A histidine on a helix of the target, a glutaredoxin from Actinomycetes, lay at the middle of the binding site, between a patch of leucine and alanine side chains and the exposed edge of a strand. A series of nanobody (VHH) variants was ranked against this site, each compared with the best design so far, the incumbent. All structures and binding changes described here are a computational model's predictions, not experimental observations.

Target sequence: MPMTQPTHRRQVELLTRDGCAICLRVHAQLAELAGELDFDLVSTDVDVAASAGNAQLRAEFGDRLPVILLDGREHSYWEVDEPRLRADLAS

Starting nanobody: EVQLVESGGGLVQPGGSLTLSCAASGSVFRINFAAWYRQAPGKKRELVAGIASSGYTYYMDSVKGRFTISRDNAKNSVYLQMNSLRAEDTAVYYCAADIELDGGSGRHYLYWGQGTLVTVSS

Predicted complex (target, then binder):
Amino acid sequence: MPMTQPTHRRQVELLTRDGCAICLRVHAQLAELAGELDFDLVSTDVDVAASAGNAQLRAEFGDRLPVILLDGREHSYWEVDEPRLRADLAS
Amino acid sequence: EVQLVESGGGLVQPGGSLTLSCAASGSVFRINFAAWYRQAPGKKRELVAGIASSGYTYYMDSVKGRFTISRDNAKNSVYLQMNSLRAEDTAVYYCAADIELDGGSGRHYLYWGQGTLVTVSS
Repeated sequence: MPMTQPTHRRQVELLTRDGCAICLRVHAQLAELAGELDFDLVSTDVDVAASAGNAQLRAEFGDRLPVILLDGREHSYWEVDEPRLRADLAS
Repeated sequence: EVQLVESGGGLVQPGGSLTLSCAASGSVFRINFAAWYRQAPGKKRELVAGIASSGYTYYMDSVKGRFTISRDNAKNSVYLQMNSLRAEDTAVYYCAADIELDGGSGRHYLYWGQGTLVTVSS
């Protein structure tokens, strides 16, 4: 067992683009899970972020949106890997 | 402080209609994604309908053709028109919205309302 346990809510980040129908469905699924699994959901529009001077997300992930990050690392893309996400959040 | 305030729930007979409203107040720059969820007693909370800032919509299969989600960006509001209501639609309905607090960042934070009860009973 890890000796360090977070005492704060975990954060799941969703990378998206406007006008992306799959992104909407994944967004809605993650919001549902956030209510059940007690994590914070933050979403980032990669095109708006790039216009604001943060182009790294679009450069790295922009060709496979939506992308789900857990603890800053890619967890899945195009769909939520719900069994694995549940297991990783339970730790 | 951002708050989502739902209204429009109540008691209605099968076949009836209700309109739910969700208004965001506080320091809201823009609502991005918004959705309605519902939770019946003893069941998991489930997505009913979602709407993107672009106007794209998504519905669960059991409500397609009966429910319509819409938004009014000028009023920071989201609506759910529920027609042809059935007993299985009885639940607490929750609004969720992905809200940008500062313009231009592209980052949005999820907020929930406290819920409004819809009861469909003869």

Residues are numbered sequentially along each chain, not by an antibody scheme. At the start, the binder's CDR1, CDR2 and several framework residues covered the helix bearing target Leu24, His27 and Ala31, while CDR3 ran along the strand from Leu41 to Asp45.

In trial 1, the CDR1 swap N32H decreased predicted affinity. Binder Asn32 had only grazed target His27 and Ser43, and the variant could not be placed reliably on the target. A ring may fit this margin less well than a small amide, but such light contacts did not establish a cause.

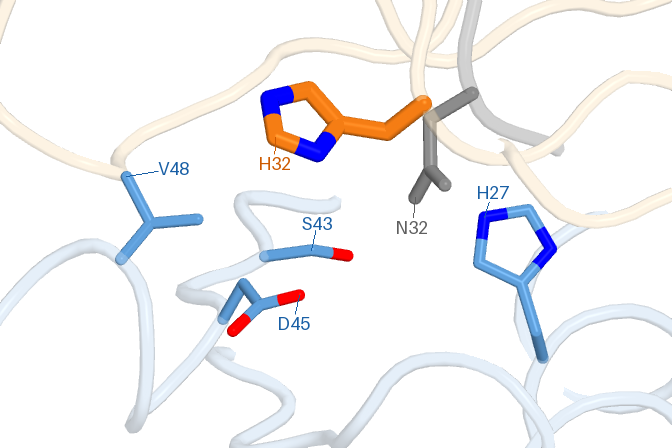
The N32H swap near target His27, Ser43, Asp45 and Val48, with the old side chain gray, the new one orange and target residues blue. Dashes in these pictures mark polar contacts in a single prediction; the description keeps to bonds found in a majority of the models.

Trial 2 introduced R107Y in CDR3 and was expected to reduce affinity greatly. Binder Arg107 had formed a salt bridge with target Glu13, which a neutral tyrosine cannot reproduce. No dependable complex was obtained, and the missing charge pair was a likely reason.

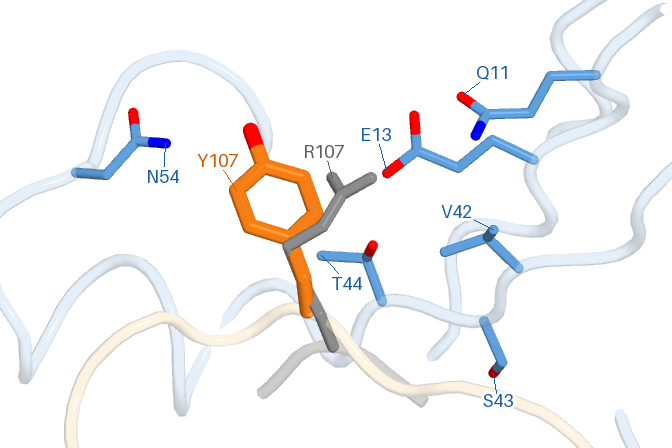
R107Y beside target Gln11, Glu13, Val42 and Thr44.

Trial 3 combined Y56A with Y109E, and predicted affinity decreased sharply. Binder Tyr56 had rested on target Leu24, and binder Tyr109 on target Val42. Both swaps took an aromatic ring away from a hydrophobic partner, which may explain why the binding mode became uncertain, although their effects could not be separated.

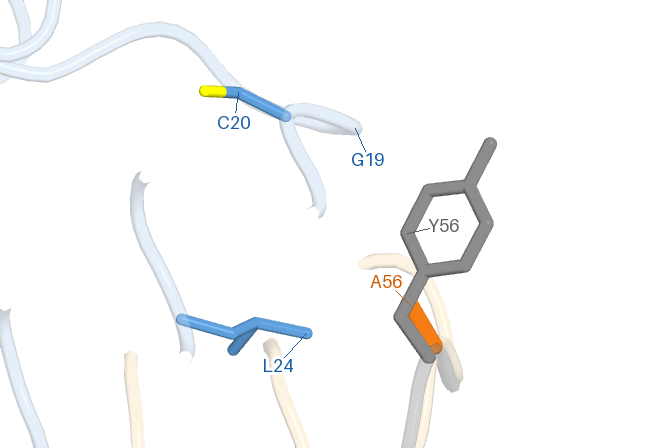
Y56A with target Gly19, Cys20 and Leu24.

L110E, in trial 4, was also expected to reduce affinity by a large margin. Binder Leu110 had nestled against target Ala31 and Leu41, where helix meets strand. The variant had no convincing placement, probably because burying a carboxylate among these nonpolar side chains costs hydration and offers little in return.

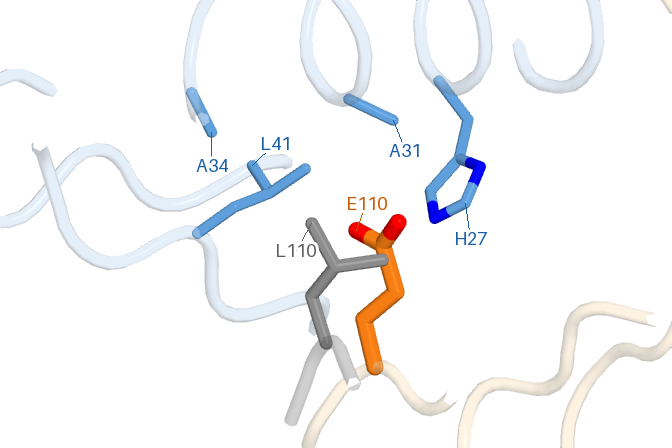
L110E among target His27, Ala31, Ala34 and Leu41.

Trial 5 paired A52G with Y58N in CDR2, and predicted affinity increased. Binder position 52 made only marginal contact with target Leu24 as either residue. Binder Tyr58 had leaned on target Arg25, whereas Asn58 lay against Leu24, and binder Ser54 gained a backbone hydrogen bond to target Asp18. The smaller residues may have let the loop settle differently, though neither could be credited alone. Both swaps were carried forward in the new incumbent.

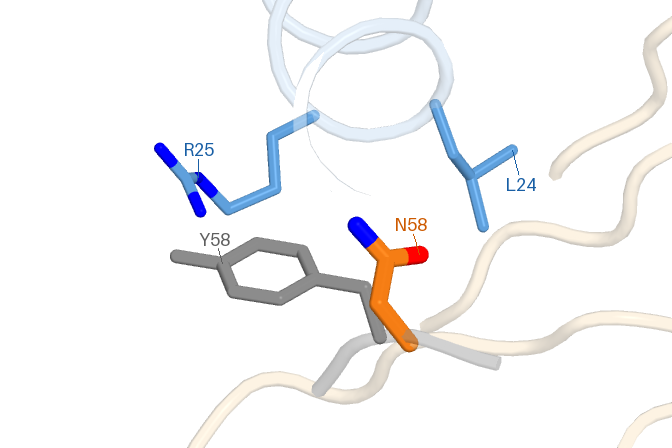
Y58N next to target Leu24 and Arg25.

In trial 6, F33Y and G52R together were expected to reduce affinity. Binder Phe33 had covered target Leu24, His27 and Ala28, but Tyr33 kept only Leu24. Binder Arg52 reached target Gly19 and Leu24 and hydrogen-bonded to the Cys20 backbone. Meanwhile, hydrogen bonds disappeared between binder Tyr37 and target Ala28, and between binder Ser53 and Ser54 and target Asp18. The new contacts apparently did not repay those losses.

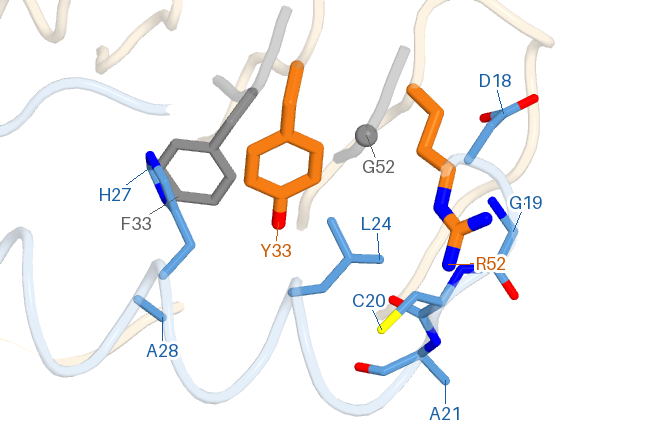
F33Y and G52R with target Asp18, Gly19, Cys20, Leu24, His27 and Ala28.

Trial 7 tested S105G with L110F, giving a large decrease in predicted affinity. Binder Ser105 had merely brushed target Val48 and Ala49, while binder Leu110 had contacted target Ala31 and Leu41 and shared a backbone hydrogen bond with the latter. The variant's position on the target was unresolved. A rigid ring might have crowded that junction, or the extra glycine might have loosened CDR3.

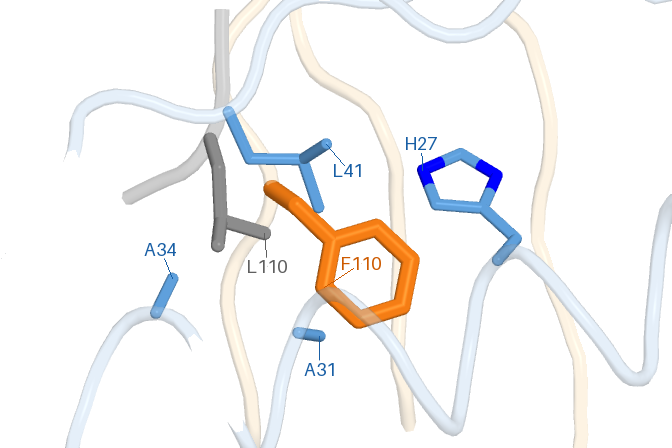
L110F near target His27, Ala31, Ala34 and Leu41.

The swaps of trial 8, D98K and R107T, were expected to reduce affinity severely. Binder Asp98 had hydrogen-bonded to target His27 and Ser43, linking helix and strand, and binder Arg107 had paired with target Glu13 while lying across Val42. A charged lysine cannot accept hydrogen bonds as aspartate does, and threonine cannot form a salt bridge. Either could account for the lack of a credible complex.

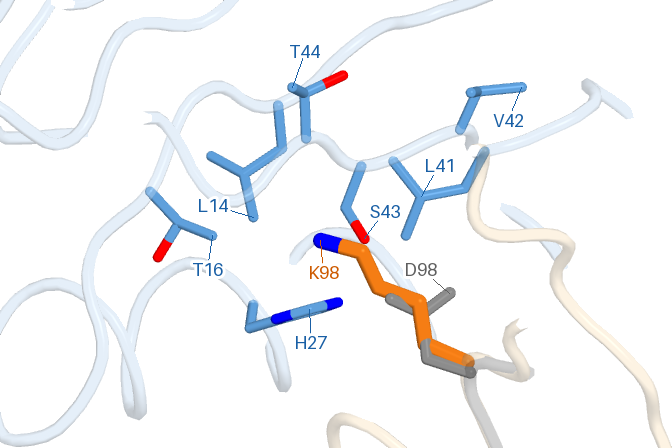
D98K, with the variant laid onto the earlier design's pose, near target Thr16, His27, Leu41 and Ser43.

Trial 9 made the single swap H108F, and predicted affinity increased greatly. The binder kept its backbone-to-backbone hydrogen bond with target Ser43, and Phe108 now also pressed against that residue. Elsewhere, binder Arg30 gained contact with target Val48, and binder Phe33 exchanged target Ala28 for Thr16 and Cys23. Binder Arg107 left target Val42, and binder Leu110 lost its backbone bond to target Leu41. A less polar ring probably covered the strand better and may have shielded the backbone pairing from water. This variant became the incumbent.

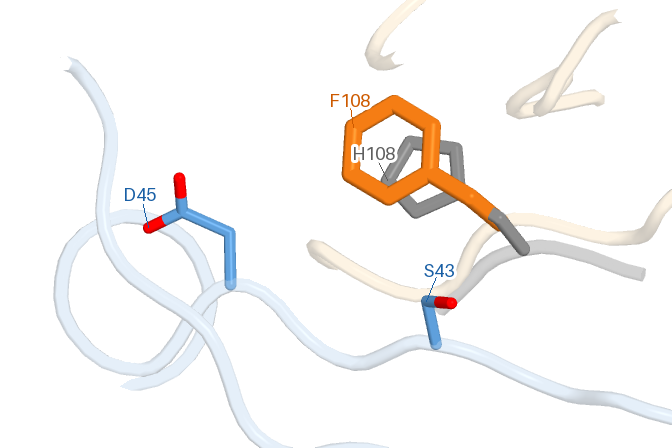
H108F alongside target Ser43 and Asp45.

With G50K and G106D in trial 10, predicted affinity decreased steeply. Binder Gly50 had sat just within reach of target Leu24, and binder Gly106 had paired its backbone with that of target Asp45. No trustworthy arrangement emerged for the variant. Lysine may have lacked room by the helix, and the new aspartate would probably have faced repulsion from Asp45.

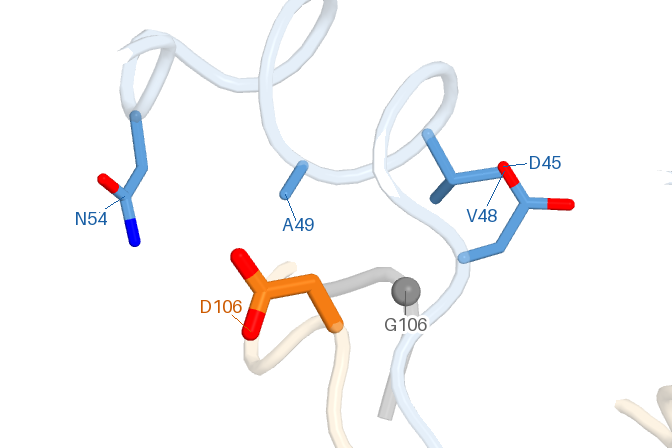
G106D with target Asp45, Val48, Ala49 and Asn54.

Trial 11, combining R30M and I51Y, was expected to reduce affinity substantially. Binder Arg30 had lain against target Val48, and binder Ile51 had skimmed target Leu24. Neither replacement held a consistent contact, and binder Phe33 lost target Thr16. These changes seemed small for the outcome; position 51 usually points into a nanobody's core, so tyrosine may have disturbed the support for CDR2.

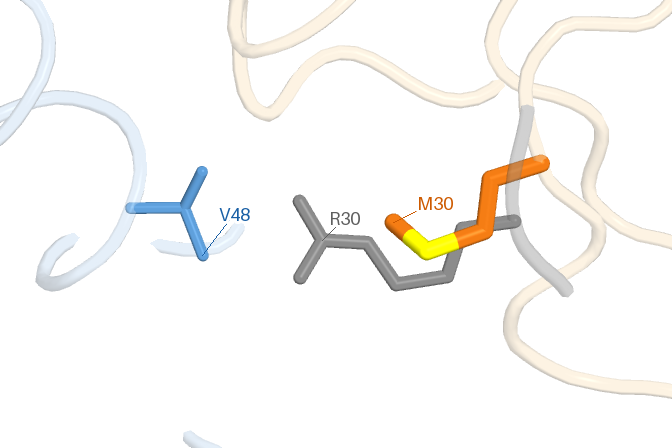
R30M beside target Val48.

Y56S alone, in trial 12, decreased predicted affinity. Binder Tyr56 had covered target Ala21 and Leu24, whereas serine scarcely reached Leu24. Binder Phe33 shifted from target Thr16 and Cys23 back to Ala28, and binder Arg30 lost target Val48. A large side chain at position 56 thus appeared useful for covering the start of the helix.

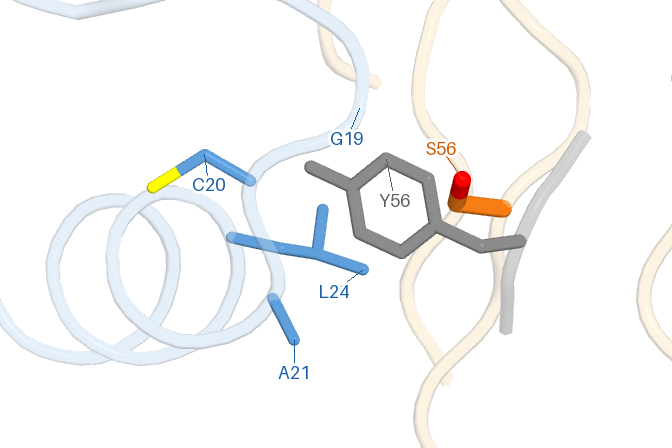
Y56S near target Gly19, Cys20, Ala21 and Leu24.

In trial 13, N58Y with R107Y was expected to reduce affinity. Binder Tyr58 sat against target Leu24, which Asn58 had by then only brushed. Binder Tyr107 traded the salt bridge to target Glu13 for contact with Thr44 and a hydrogen bond to Asn54, while binder Phe33 lost target Thr16 and Cys23. Taken with trial 2, this suggested that tyrosine's neutral contacts were a poor substitute for the charge pair.

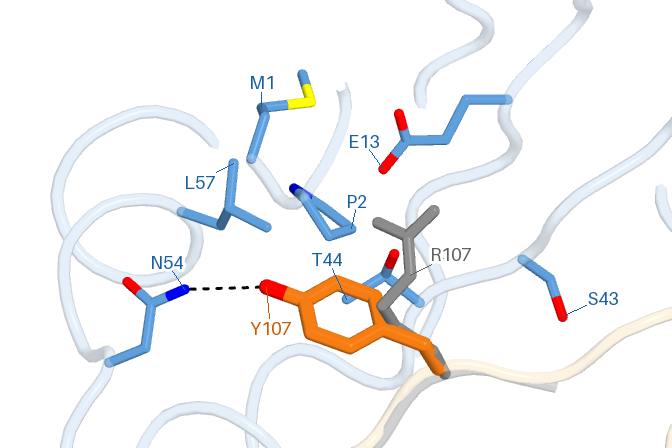
R107Y with target Glu13, Ser43, Thr44 and Asn54.

Trial 14 introduced Y56F and Y111F, leaving predicted affinity essentially unchanged. Binder Phe56 stayed on target Leu24 and met Gly19 in place of Ala21, while binder position 111 had no lasting target contact in either form. Alongside trial 12, this implied that the ring at position 56 mattered more than its hydroxyl. The incumbent was retained.

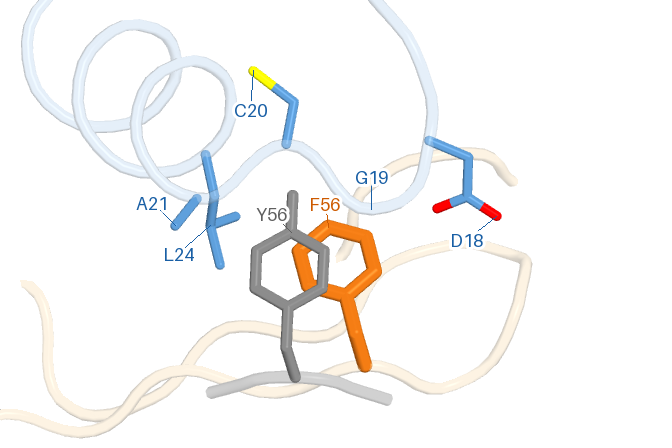
Y56F beside target Asp18, Gly19, Ala21 and Leu24.

G52P and S53I, in trial 15, brought a large decrease in predicted affinity. Binder Gly52 had lightly touched target Leu24, and binder Ser53 had hydrogen-bonded to target Asp18; neither replacement engaged the target steadily. The binder's CDR1 also lost target Val48, Thr16 and Cys23, although its CDR3 gained contact with Thr44 and a backbone bond to Leu41. Proline may have distorted CDR2, and isoleucine had no hydroxyl to offer the aspartate.

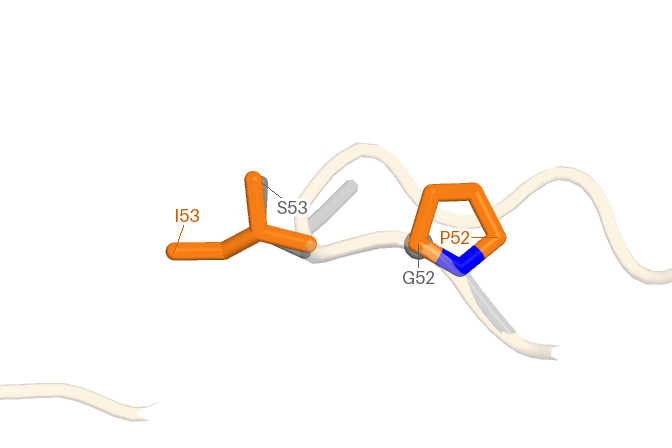
G52P and S53I, with the old binder laid onto the new pose and no target residue close enough to be drawn.

Trial 16 joined G106R to Y109E and was expected to reduce affinity markedly. Binder Arg106 reached target Ala52 but lacked glycine's backbone bond to Asp45. Binder Glu109 hardly met target Leu41 and Val42, where tyrosine had covered Val42. Binder Arg30 also lost target Val48, and binder Tyr37 its hydrogen bond to target Ala28. As in trial 3, glutamate seemed ill suited to the valine, but Y109E was never tested alone.

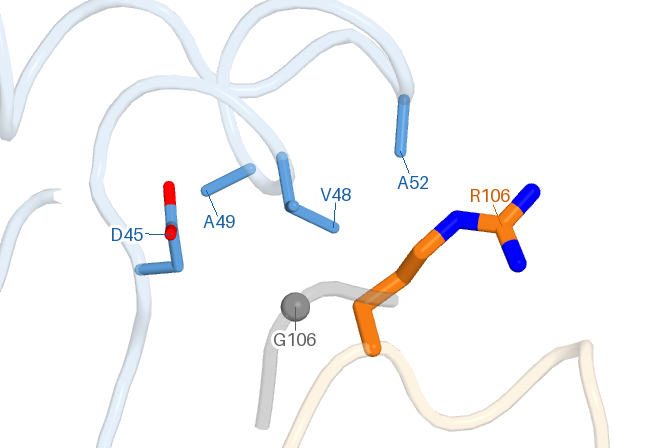
G106R near target Asp45, Val48, Ala49 and Ala52.

After I51W and L110W in trial 17, predicted affinity decreased greatly. Binder Trp51 lost isoleucine's faint contact with target Leu24. Binder Trp110 kept target Ala31 and Leu41 and extended onto His27, while binder Phe33 lost His27 and Cys23, and binder Tyr37 lost its bond to target Ala28. The indole at 110 may have displaced its neighbors, though added bulk at 51 could also have been responsible.

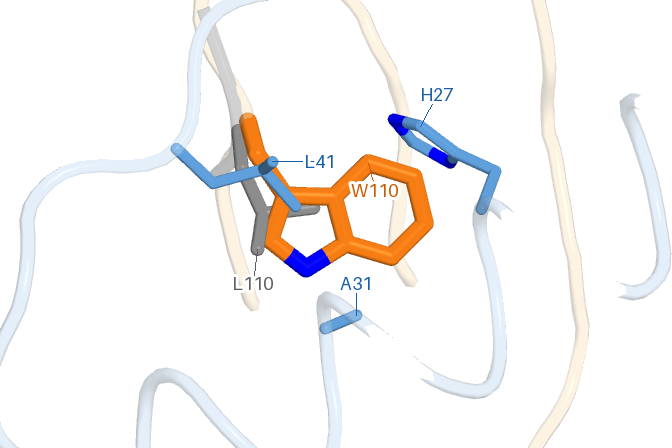
L110W with target His27, Ala31 and Leu41.

Trial 18 combined N58Y with G106V and was expected to enhance affinity. Binder Tyr58 made fuller contact with target Leu24 than asparagine had. Binder Val106 exchanged the backbone bond to target Asp45 for one to Thr44 and rested on Ala49. Binder Arg45 gained a salt bridge with target Glu32, binder Ser54 contact with target Asp18, and binder Arg107 a hydrogen bond to target Gln11, while CDR1 lost target Val48, Thr16 and Cys23. Added nonpolar contact at both ends of the site plausibly helped, but neither swap was isolated. Both entered the incumbent.

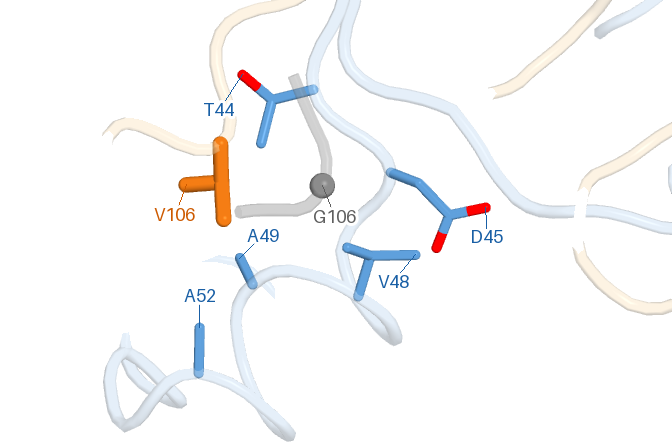
G106V among target Thr44, Asp45, Val48, Ala49 and Ala52.

The trial 18 variant ranked best overall, with predicted affinity far above that of the start and a confidently modelled interface. It carried A52G, G106V and H108F, position 58 having returned to tyrosine.

Final nanobody: EVQLVESGGGLVQPGGSLTLSCAASGSVFRINFAAWYRQAPGKKRELVAGIGSSGYTYYMDSVKGRFTISRDNAKNSVYLQMNSLRAEDTAVYYCAADIELDGGSVRFYLYWGQGTLVTVSS

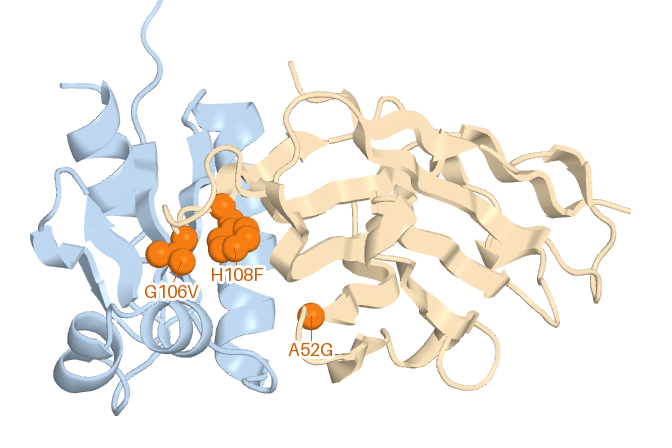
The whole final complex, with the target pale blue, the binder pale orange and side chains that differ from the start as orange spheres.

Overall, the predictions favored a binder whose CDR3 paired backbone to backbone with the target strand and covered it with fitted side chains. These were a compact nonpolar residue at 106 for target Ala49, arginine at 107 for Glu13 and Gln11, phenylalanine at 108 by Ser43 and Val48, tyrosine at 109 over Val42, and leucine at 110 between Ala31 and Leu41. On the helix, they favored binder Asp98 and Phe33 at target His27, with binder Leu47 and Tyr58 on target Leu24, binder Trp112 on target Ala31 and binder Arg45 opposite target Glu32. The target's Asp18 loop was best met by binder serines at 53 and 54 and an aromatic ring at 56.

The predictions disfavored losing the charge at binder position 107, adding one at 110, shrinking 56 or placing histidine at 32. On the less certain evidence of paired swaps, they also argued against bulky or rigid replacements at 50 to 53, lysine at 98, charged residues at 106 or 109, and aromatic rings at 110.